Interviewer: What chemical problem does this site on bacterial 3-hexulose-6-phosphate synthase pose?

Designer: It is a mostly helical surface crowded with glutamates, with small hydrophobic patches and a few basic residues among them. A binder has to cover the nonpolar parts without leaving charges buried and unpaired. All the structures and outcomes here are computed, not measured.

Interviewer: The target sequence is: MRLQVAFDLLSLEEVLALLEEVHDLVDIVEIGTPLILKEGLKAVTKIKECYPDQVVLADLKIMDAGALEAEIGFDAGADMITVLGLASRTTKSAAKSTAEQHGGKIVVDLINHPHPVQEWEELRKIGMDFCCIHTAHDDAQQHNTPLETLENFHKVHGGSRVAVAGGVKPSLIREMKSFPPEIVVVGSYITGAEDAREAVQKIRKAMD

The starting design, a 70-residue minibinder, is: SRRRRRDFFLDRERFRRFFRRFARLAPGGDSGALELLLEMMKGLSPEERRKFARRFRRAYREFFLRERRR

Co-folded model of the target and the binder:
Amino acid sequence: MRLQVAFDLLSLEEVLALLEEVHDLVDIVEIGTPLILKEGLKAVTKIKECYPDQVVLADLKIMDAGALEAEIGFDAGADMITVLGLASRTTKSAAKSTAEQHGGKIVVDLINHPHPVQEWEELRKIGMDFCCIHTAHDDAQQHNTPLETLENFHKVHGGSRVAVAGGVKPSLIREMKSFPPEIVVVGSYITGAEDAREAVQKIRKAMD
Amino acid sequence: SRRRRRDFFLDRERFRRFFRRFARLAPGGDSGALELLLEMMKGLSPEERRKFARRFRRAYREFFLRERRR
């Protein structure tokens, strides 16, 4: 399992300070949609400047204009970008082609997708790089926990090229070992911690 | 052996002067706030950077939480 840390609500200055404490323990740094909305893609560029060997994901949540929006993300220095599973096939394919031209990767974010298992099956056939299962625990119409969502998905696809996000903390990671995803995405457990390095160390220990 | 004199000299007062300047710039979205933070870390060892970063994060939360509660 690889560790992705998602930065949504911190300022860019706070993100840089947190990364100074933990960057050696983090596989993927995600610049979350709220941070992109607030600071623009200069947040991506600045983080790549400060940590040139760090893998950086821009959570663009592309819905249309796939080639154009993907190019904007990769030109800013992103290694990975997100496209919504709800986007058209044309949008997803164009973003993928753009990623290949830049040597980057696409993560298809399956948030709110009505048929995520079937969607990933079709995307695998065209060689899509990764998907992200994003639990809808805030959605009153879906009653699955993150673990139940992962288990149902894992029964069909396994964990290869699958990322899991939503409420991830050490106890959930230990349970996920029965259905191990390739990537675990951690947000507030790390970004809200008083001691961020201690929080990351607990996550990594649970992943071992 | 005892700690280096430079570490003692750089401690609380230098951080307070830095953070006061940072706090004036940051609310306006001024790129000078970010550059001031980066300049302060530039001369530090990796261990010193982690300690500075931890102190900065604590001060940032305390300052902006107090501002929001007024």

How is it arranged?

Designer: It has three helices. The first two approach target Glu13, and the third lies across target Ala17, Glu20 and Glu21. Each trial mutates the incumbent, the best design so far.

Interviewer: Is the Leu34Phe, Arg57Lys, Arg61Gly variant a stronger binder?

Designer: No, it is predicted to be far weaker, with no reliable placement. In the incumbent, Leu34 on helix 2 meets target Glu13, Leu16 and Lys46. On helix 3, Arg57 covers target Ala17 and Leu18 and pairs with Glu21, while Arg61 only grazes the surface. Crowding, shorter reach or a glycine-loosened helix could each be responsible.

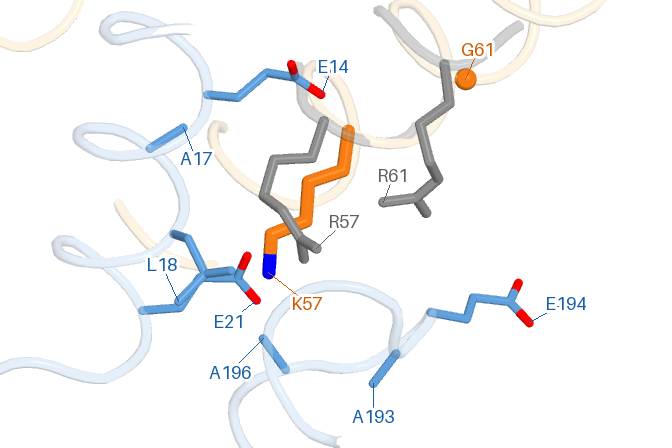
Arg57Lys and Arg61Gly laid onto the earlier pose near target Leu18, Glu21 and Glu194, with old side chains gray, new ones orange and target residues blue. The close-ups each come from a single predicted structure, whose polar contacts are dashed; a bond that most other predictions lack is treated as absent in the text.

Interviewer: Would Ala33Tyr, Arg54Lys and Arg57Asn make a stronger or a weaker candidate?

Designer: Far weaker, it seems; no credible complex is predicted. Ala33 on helix 2 just brushes target Glu13, and tyrosine may not fit there. Arg54 and Arg57 both form salt bridges with target Glu21, which lysine might preserve but neutral asparagine cannot.

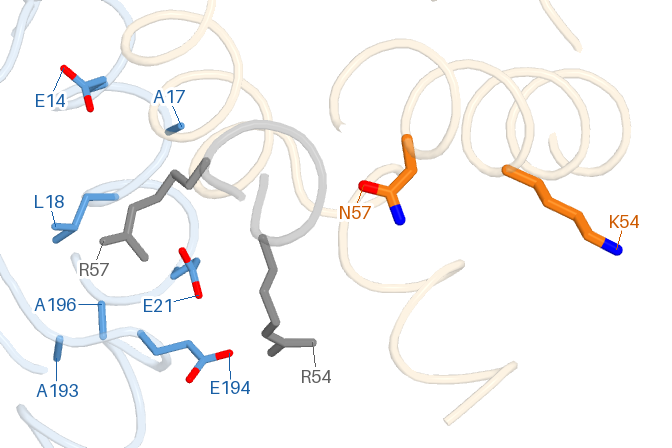
Arg57Asn and Arg54Lys laid onto the earlier pose near target Ala17, Leu18 and Glu21.

Interviewer: How do Phe22His, Ala53Val and Arg54Lys alter recognition of the target?

Designer: Predicted recognition worsens sharply, leaving the pose uncertain. Phe22 on helix 1 rests against target Glu13, and Ala53 on helix 3 against Ala17 and Glu20. Branched valine may be too bulky for that close approach, though the more polar histidine or the altered partner for Glu21 could also matter.

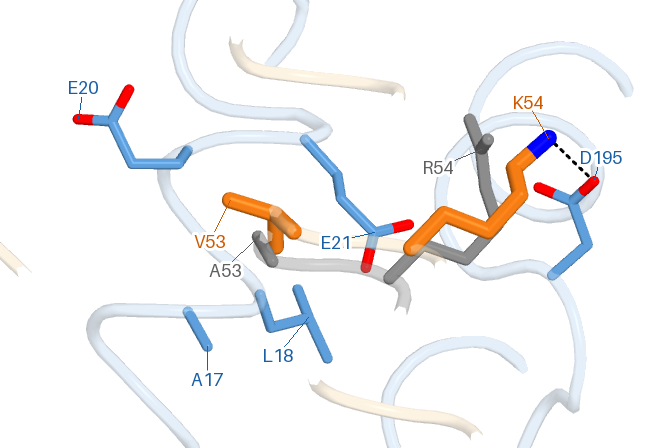
Ala53Val and Arg54Lys near target Ala17, Glu20 and Glu21.

Interviewer: Do Phe22Tyr, Leu38Met and Tyr60Ile reduce affinity?

Designer: Yes, predicted affinity decreases. Tyr22 still meets target Glu13, and Met38 on helix 2 touches Lys46 as well as Cys50. Ile60 on helix 3 stays against target Glu14 but has no hydroxyl for tyrosine's hydrogen bond to Ser11. That loss is a plausible cause, though it is not isolated.

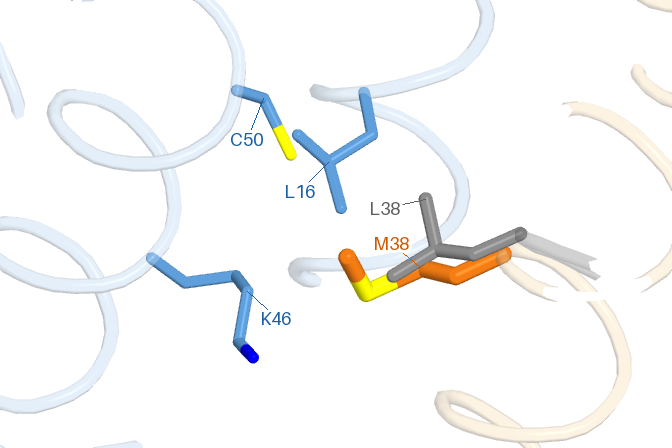
Leu38Met near target Leu16, Lys46 and Cys50.

Interviewer: Do Ala26Lys and Leu34Thr help or hurt?

Designer: They help in the prediction, and this variant becomes the incumbent. Thr34 gives up leucine's contact with target Leu16, keeps Lys46, and hydrogen-bonds to Glu13 through both side chain and backbone. The backbone of binder Gly28 also bonds to Glu13. Supplying that carboxylate with donors probably helps. Position 26 on helix 1 has no lasting contact before or after, but lysine's charge may contribute.

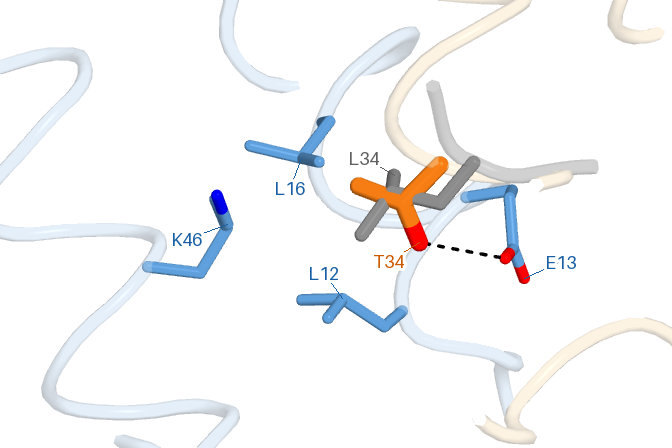
Leu34Thr near target Leu12, Glu13, Leu16 and Lys46.

Interviewer: Might the Arg50Lys, Arg61Leu variant be expected to bind more poorly?

Designer: Yes, poorer binding is expected. On helix 3, Lys50 loses arginine's contact with target Glu21 yet still puts a positive charge near Arg197, apparently keeping the cost without the benefit. Leu61 only skims target Glu14, and no longer Thr191 or Gly192. Binder Ala53 gains contact with Glu20, but the variant is set aside.

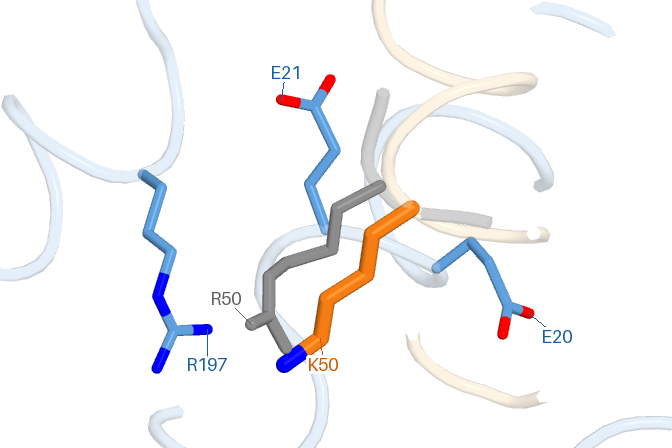
Arg50Lys near target Glu20, Glu21 and Arg197.

Interviewer: Is the Asp7Ala, Gly28Ala, Arg50Tyr variant a stronger binder?

Designer: Yes, it is predicted to be stronger, and it is the new incumbent. Tyr50 lies against target Glu21 and Arg197, offering a broad, neutral ring where like charges sat together. Ala28, on helix 1, loses the backbone bond to target Glu13, and Thr34 leaves Lys46, but binder Lys26 now forms a salt bridge with Glu13 and Ala53 meets Glu20. Position 7, in a loop, stays off the target. Tyrosine is an attractive explanation, but all three mutations arrive together.

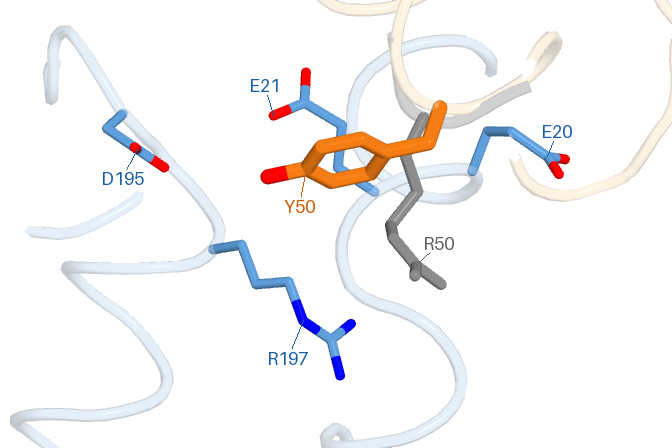
Arg50Tyr near target Glu21, Asp195 and Arg197.

Interviewer: Would Leu65Glu and Arg66Glu make a stronger or a weaker candidate?

Designer: Neither; it is predicted to be about equivalent, so the incumbent stays. Both positions lie late in helix 3, without persistent target contact in either form. Added negative charge seems tolerable this far from the acidic site.

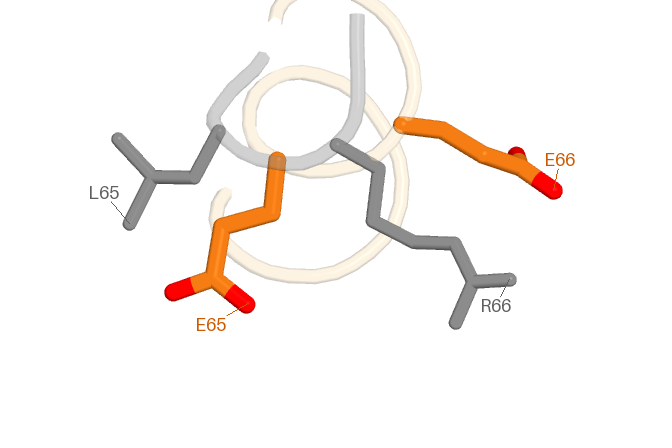
Leu65Glu and Arg66Glu, with no target residue close enough to be drawn.

Interviewer: How do Met41Leu and Glu67Leu alter recognition?

Designer: Recognition is predicted to worsen greatly, with no dependable docking. Met41 on helix 2 touches target Glu20, while Glu67 on helix 3 is away from the interface. Leucine may lack methionine's flexible reach, but the contacts hardly explain so large a drop.

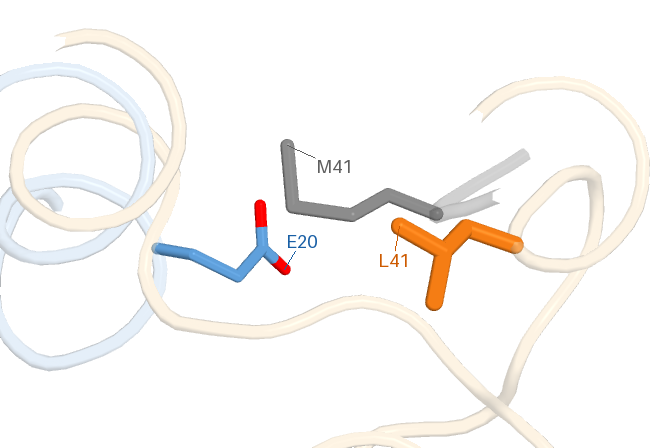
Met41Leu laid onto the earlier pose near target Glu20.

Interviewer: Do Ser31Pro and Phe64Arg reduce affinity?

Designer: No, predicted affinity seems steady, and neither is kept. Position 31 on helix 2 stays clear of the target. Arg64 on helix 3 forms a salt bridge with target Glu14 where phenylalanine had no regular contact, and binder Lys26 gains one with Glu39. Such pairs may add little when water competes for the charges.

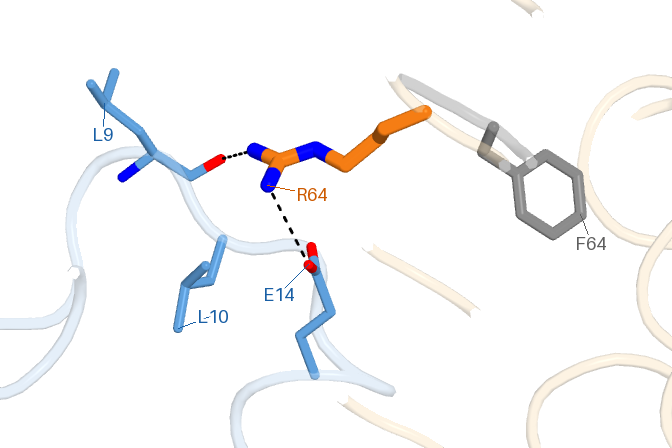
Phe64Arg near target Leu9, Leu10 and Glu14.

Interviewer: Do Lys26Ala, Thr34Glu and Arg54Ala help or hurt?

Designer: They hurt badly in the prediction, and no trustworthy pose emerges. The alanines remove Lys26's salt bridge to target Glu13 and Arg54's, which in this incumbent goes to Asp195. Glu34 puts an acid where threonine donated a hydrogen bond to Glu13, so repulsion may compound those losses.

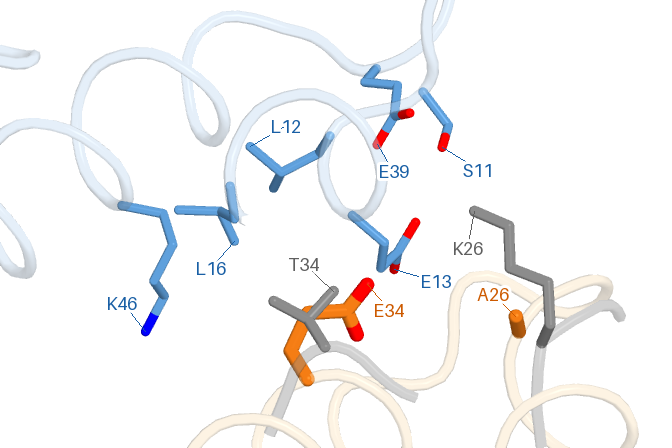
Thr34Glu and Lys26Ala laid onto the earlier pose near target Glu13, Glu39 and Lys46.

Interviewer: Might the Glu35Gln, Phe56Asn variant be expected to bind more poorly?

Designer: Yes, much poorer binding is expected, with its placement unresolved. Glu35 on helix 2 pairs with target Lys46, and glutamine lacks the charge. Phe56 on helix 3 covers target Glu13 and Ala17, a surface that small, polar asparagine is unlikely to fill. Either loss could dominate.

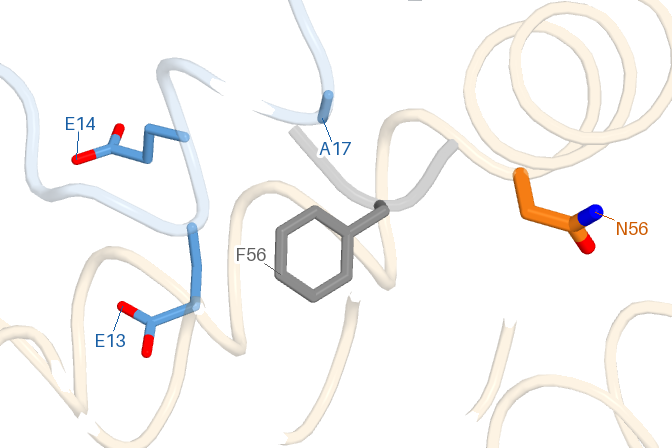
Phe56Asn laid onto the earlier pose near target Glu13, Glu14 and Ala17.

Interviewer: Is the Phe9Val, Arg68Ala variant a stronger binder?

Designer: No, it is predicted to bind about as well, and the incumbent stands. Position 9 is in a loop and position 68 at the end of helix 3. Neither engages the target before or after, which probably explains the tolerance.

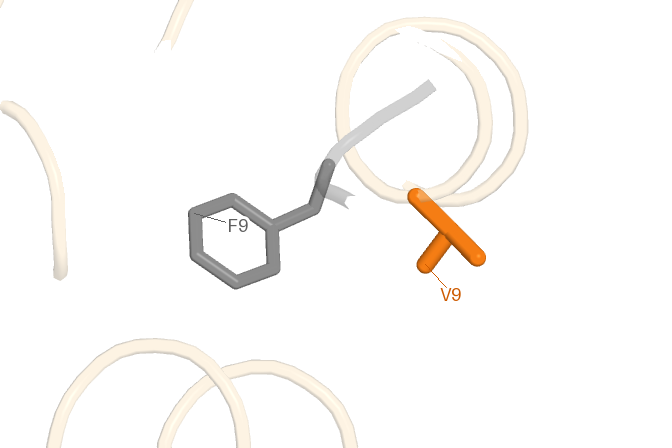
Phe9Val, with no target residue close enough to be drawn.

Interviewer: Would Phe22Tyr and Tyr50Ala make a stronger or a weaker candidate?

Designer: Much weaker, the prediction suggests, although Tyr22 stays against target Glu13 and adds a hydrogen bond to it. Ala50 loses target Arg197 and scarcely reaches Glu21, and binder Arg54 loses its bridge to Asp195. The ring at 50 may support that whole corner, but Phe22Tyr has now appeared in two weaker variants and could share the blame.

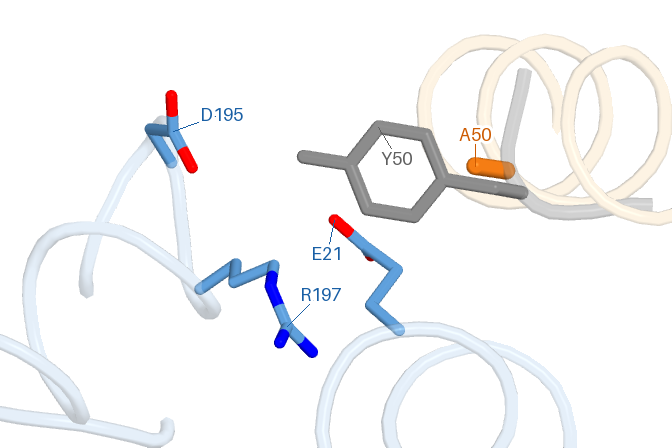
Tyr50Ala near target Glu21, Asp195 and Arg197.

Interviewer: How do Phe22Arg, Leu38Ile and Arg57Trp alter recognition?

Designer: Modelled recognition becomes far worse, without a convincing bound arrangement. Arg22 removes the ring beside target Glu13, and Ile38 reshapes a side chain touching Leu16, Lys46 and Cys50. Tryptophan at 57 is bulky and cannot form the salt bridge to target Glu21. Every replacement of Arg57 so far accompanies a large drop, though always with other mutations.

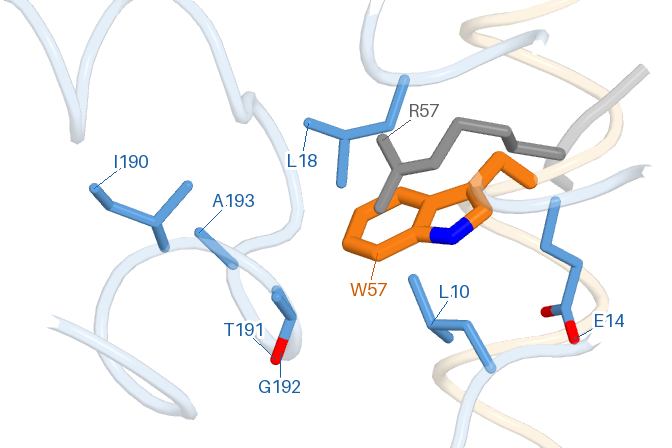
Arg57Trp laid onto the earlier pose near target Glu14, Leu18 and Thr191.

Interviewer: Do Thr34Asn, Leu38Ile and Tyr60Asn reduce affinity?

Designer: Yes, predicted affinity falls steeply, and the pose is in doubt. Asparagine can donate hydrogen bonds, but may not match threonine's geometry at target Glu13 or tyrosine's reach to Ser11. The ring against target Glu14 also goes, and the share due to Ile38 is unclear here.

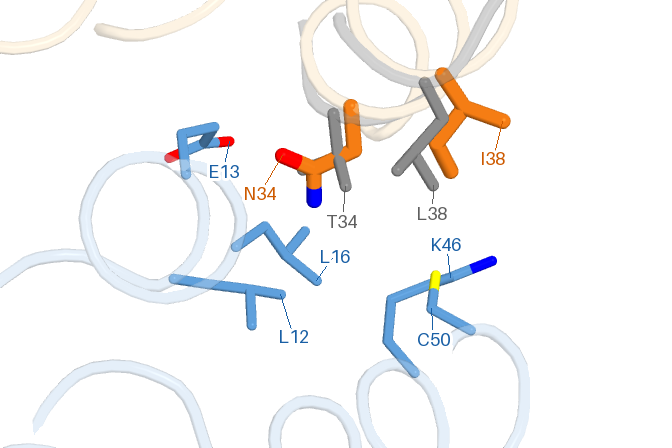
Thr34Asn and Leu38Ile laid onto the earlier pose near target Glu13, Leu16 and Cys50.

Interviewer: Do Leu38Ile and Arg61Asn help or hurt?

Designer: Neither, in the prediction, so they are not carried forward. Ile38 keeps target Leu16 and Cys50 while losing Lys46, and binder Thr34 picks up Leu12. Asn61 gives up arginine's faint contacts with the target around Thr191 and Glu194. Isoleucine seems acceptable, which points to its companion mutations in the two preceding trials.

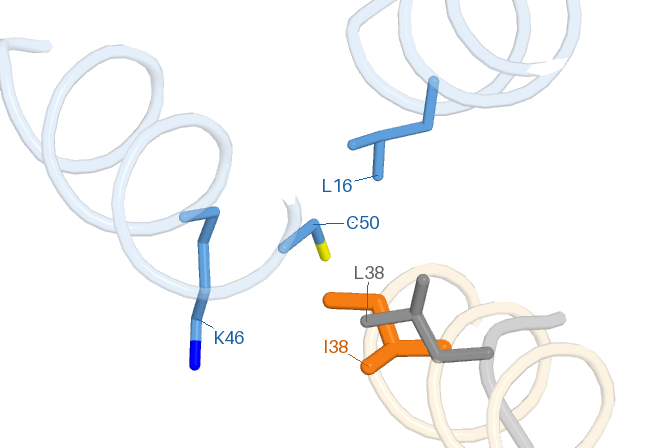
Leu38Ile near target Leu16, Lys46 and Cys50.

Interviewer: Might the Lys26Ile, Thr34Leu, Arg54Glu variant be expected to bind more poorly?

Designer: Yes, far poorer binding is expected, with no settled complex. Target Glu13 loses its polar partners at 26 and 34, and Glu54 brings negative charge toward Glu21 and Asp195. The starting design docks with Leu34, so leucine alone seems an unlikely explanation; charge reversal is a stronger suspect.

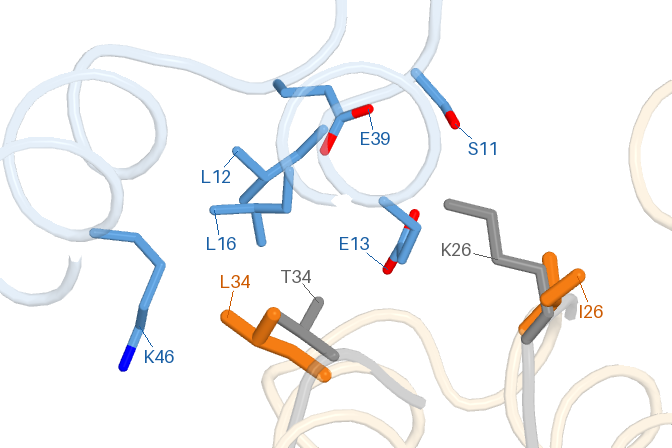
Thr34Leu and Lys26Ile laid onto the earlier pose near target Glu13, Leu16 and Lys46.

Interviewer: Which design is best overall?

Designer: The one combining Ala26Lys and Leu34Thr with Asp7Ala, Gly28Ala and Arg50Tyr. It is predicted to bind better than the start, with a confidently modelled interface.

Its sequence is: SRRRRRAFFLDRERFRRFFRRFARLKPAGDSGATELLLEMMKGLSPEERYKFARRFRRAYREFFLRERRR

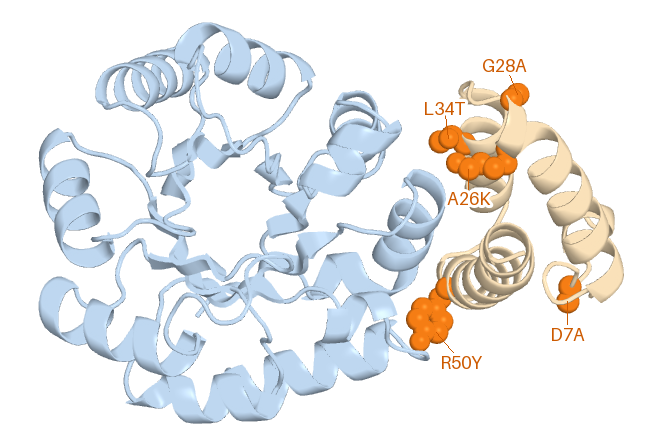
The whole final complex, with the target pale blue, the binder pale orange and side chains that differ from the start as orange spheres.

Interviewer: What does this target want from a binder?

Designer: The predictions favor surrounding target Glu13 with a positive charge at binder position 26, a small hydroxyl donor at 34, and nonpolar cover from Phe22, Leu37 and Phe56. On helix 2, they favor Glu35 opposite target Lys46, a branched hydrophobe at 38 against Leu16 and Cys50, and Met41 beside Glu20.

On helix 3, binder arginines 49, 54, 57 and 58 pair with target Glu20, Asp195, Glu21 and Glu194 respectively. Between them, the predictions favor a small residue at 53 and a neutral aromatic at 50, facing target Arg197, with Tyr60 further along to reach Ser11.

They disfavor acids at 34 or 54, positive charge at 50, and stripping away the interface rings or Arg57, while extra salt bridges at the edge bring no evident gain. Because the mutations come in groups, each preference at a single position remains an inference.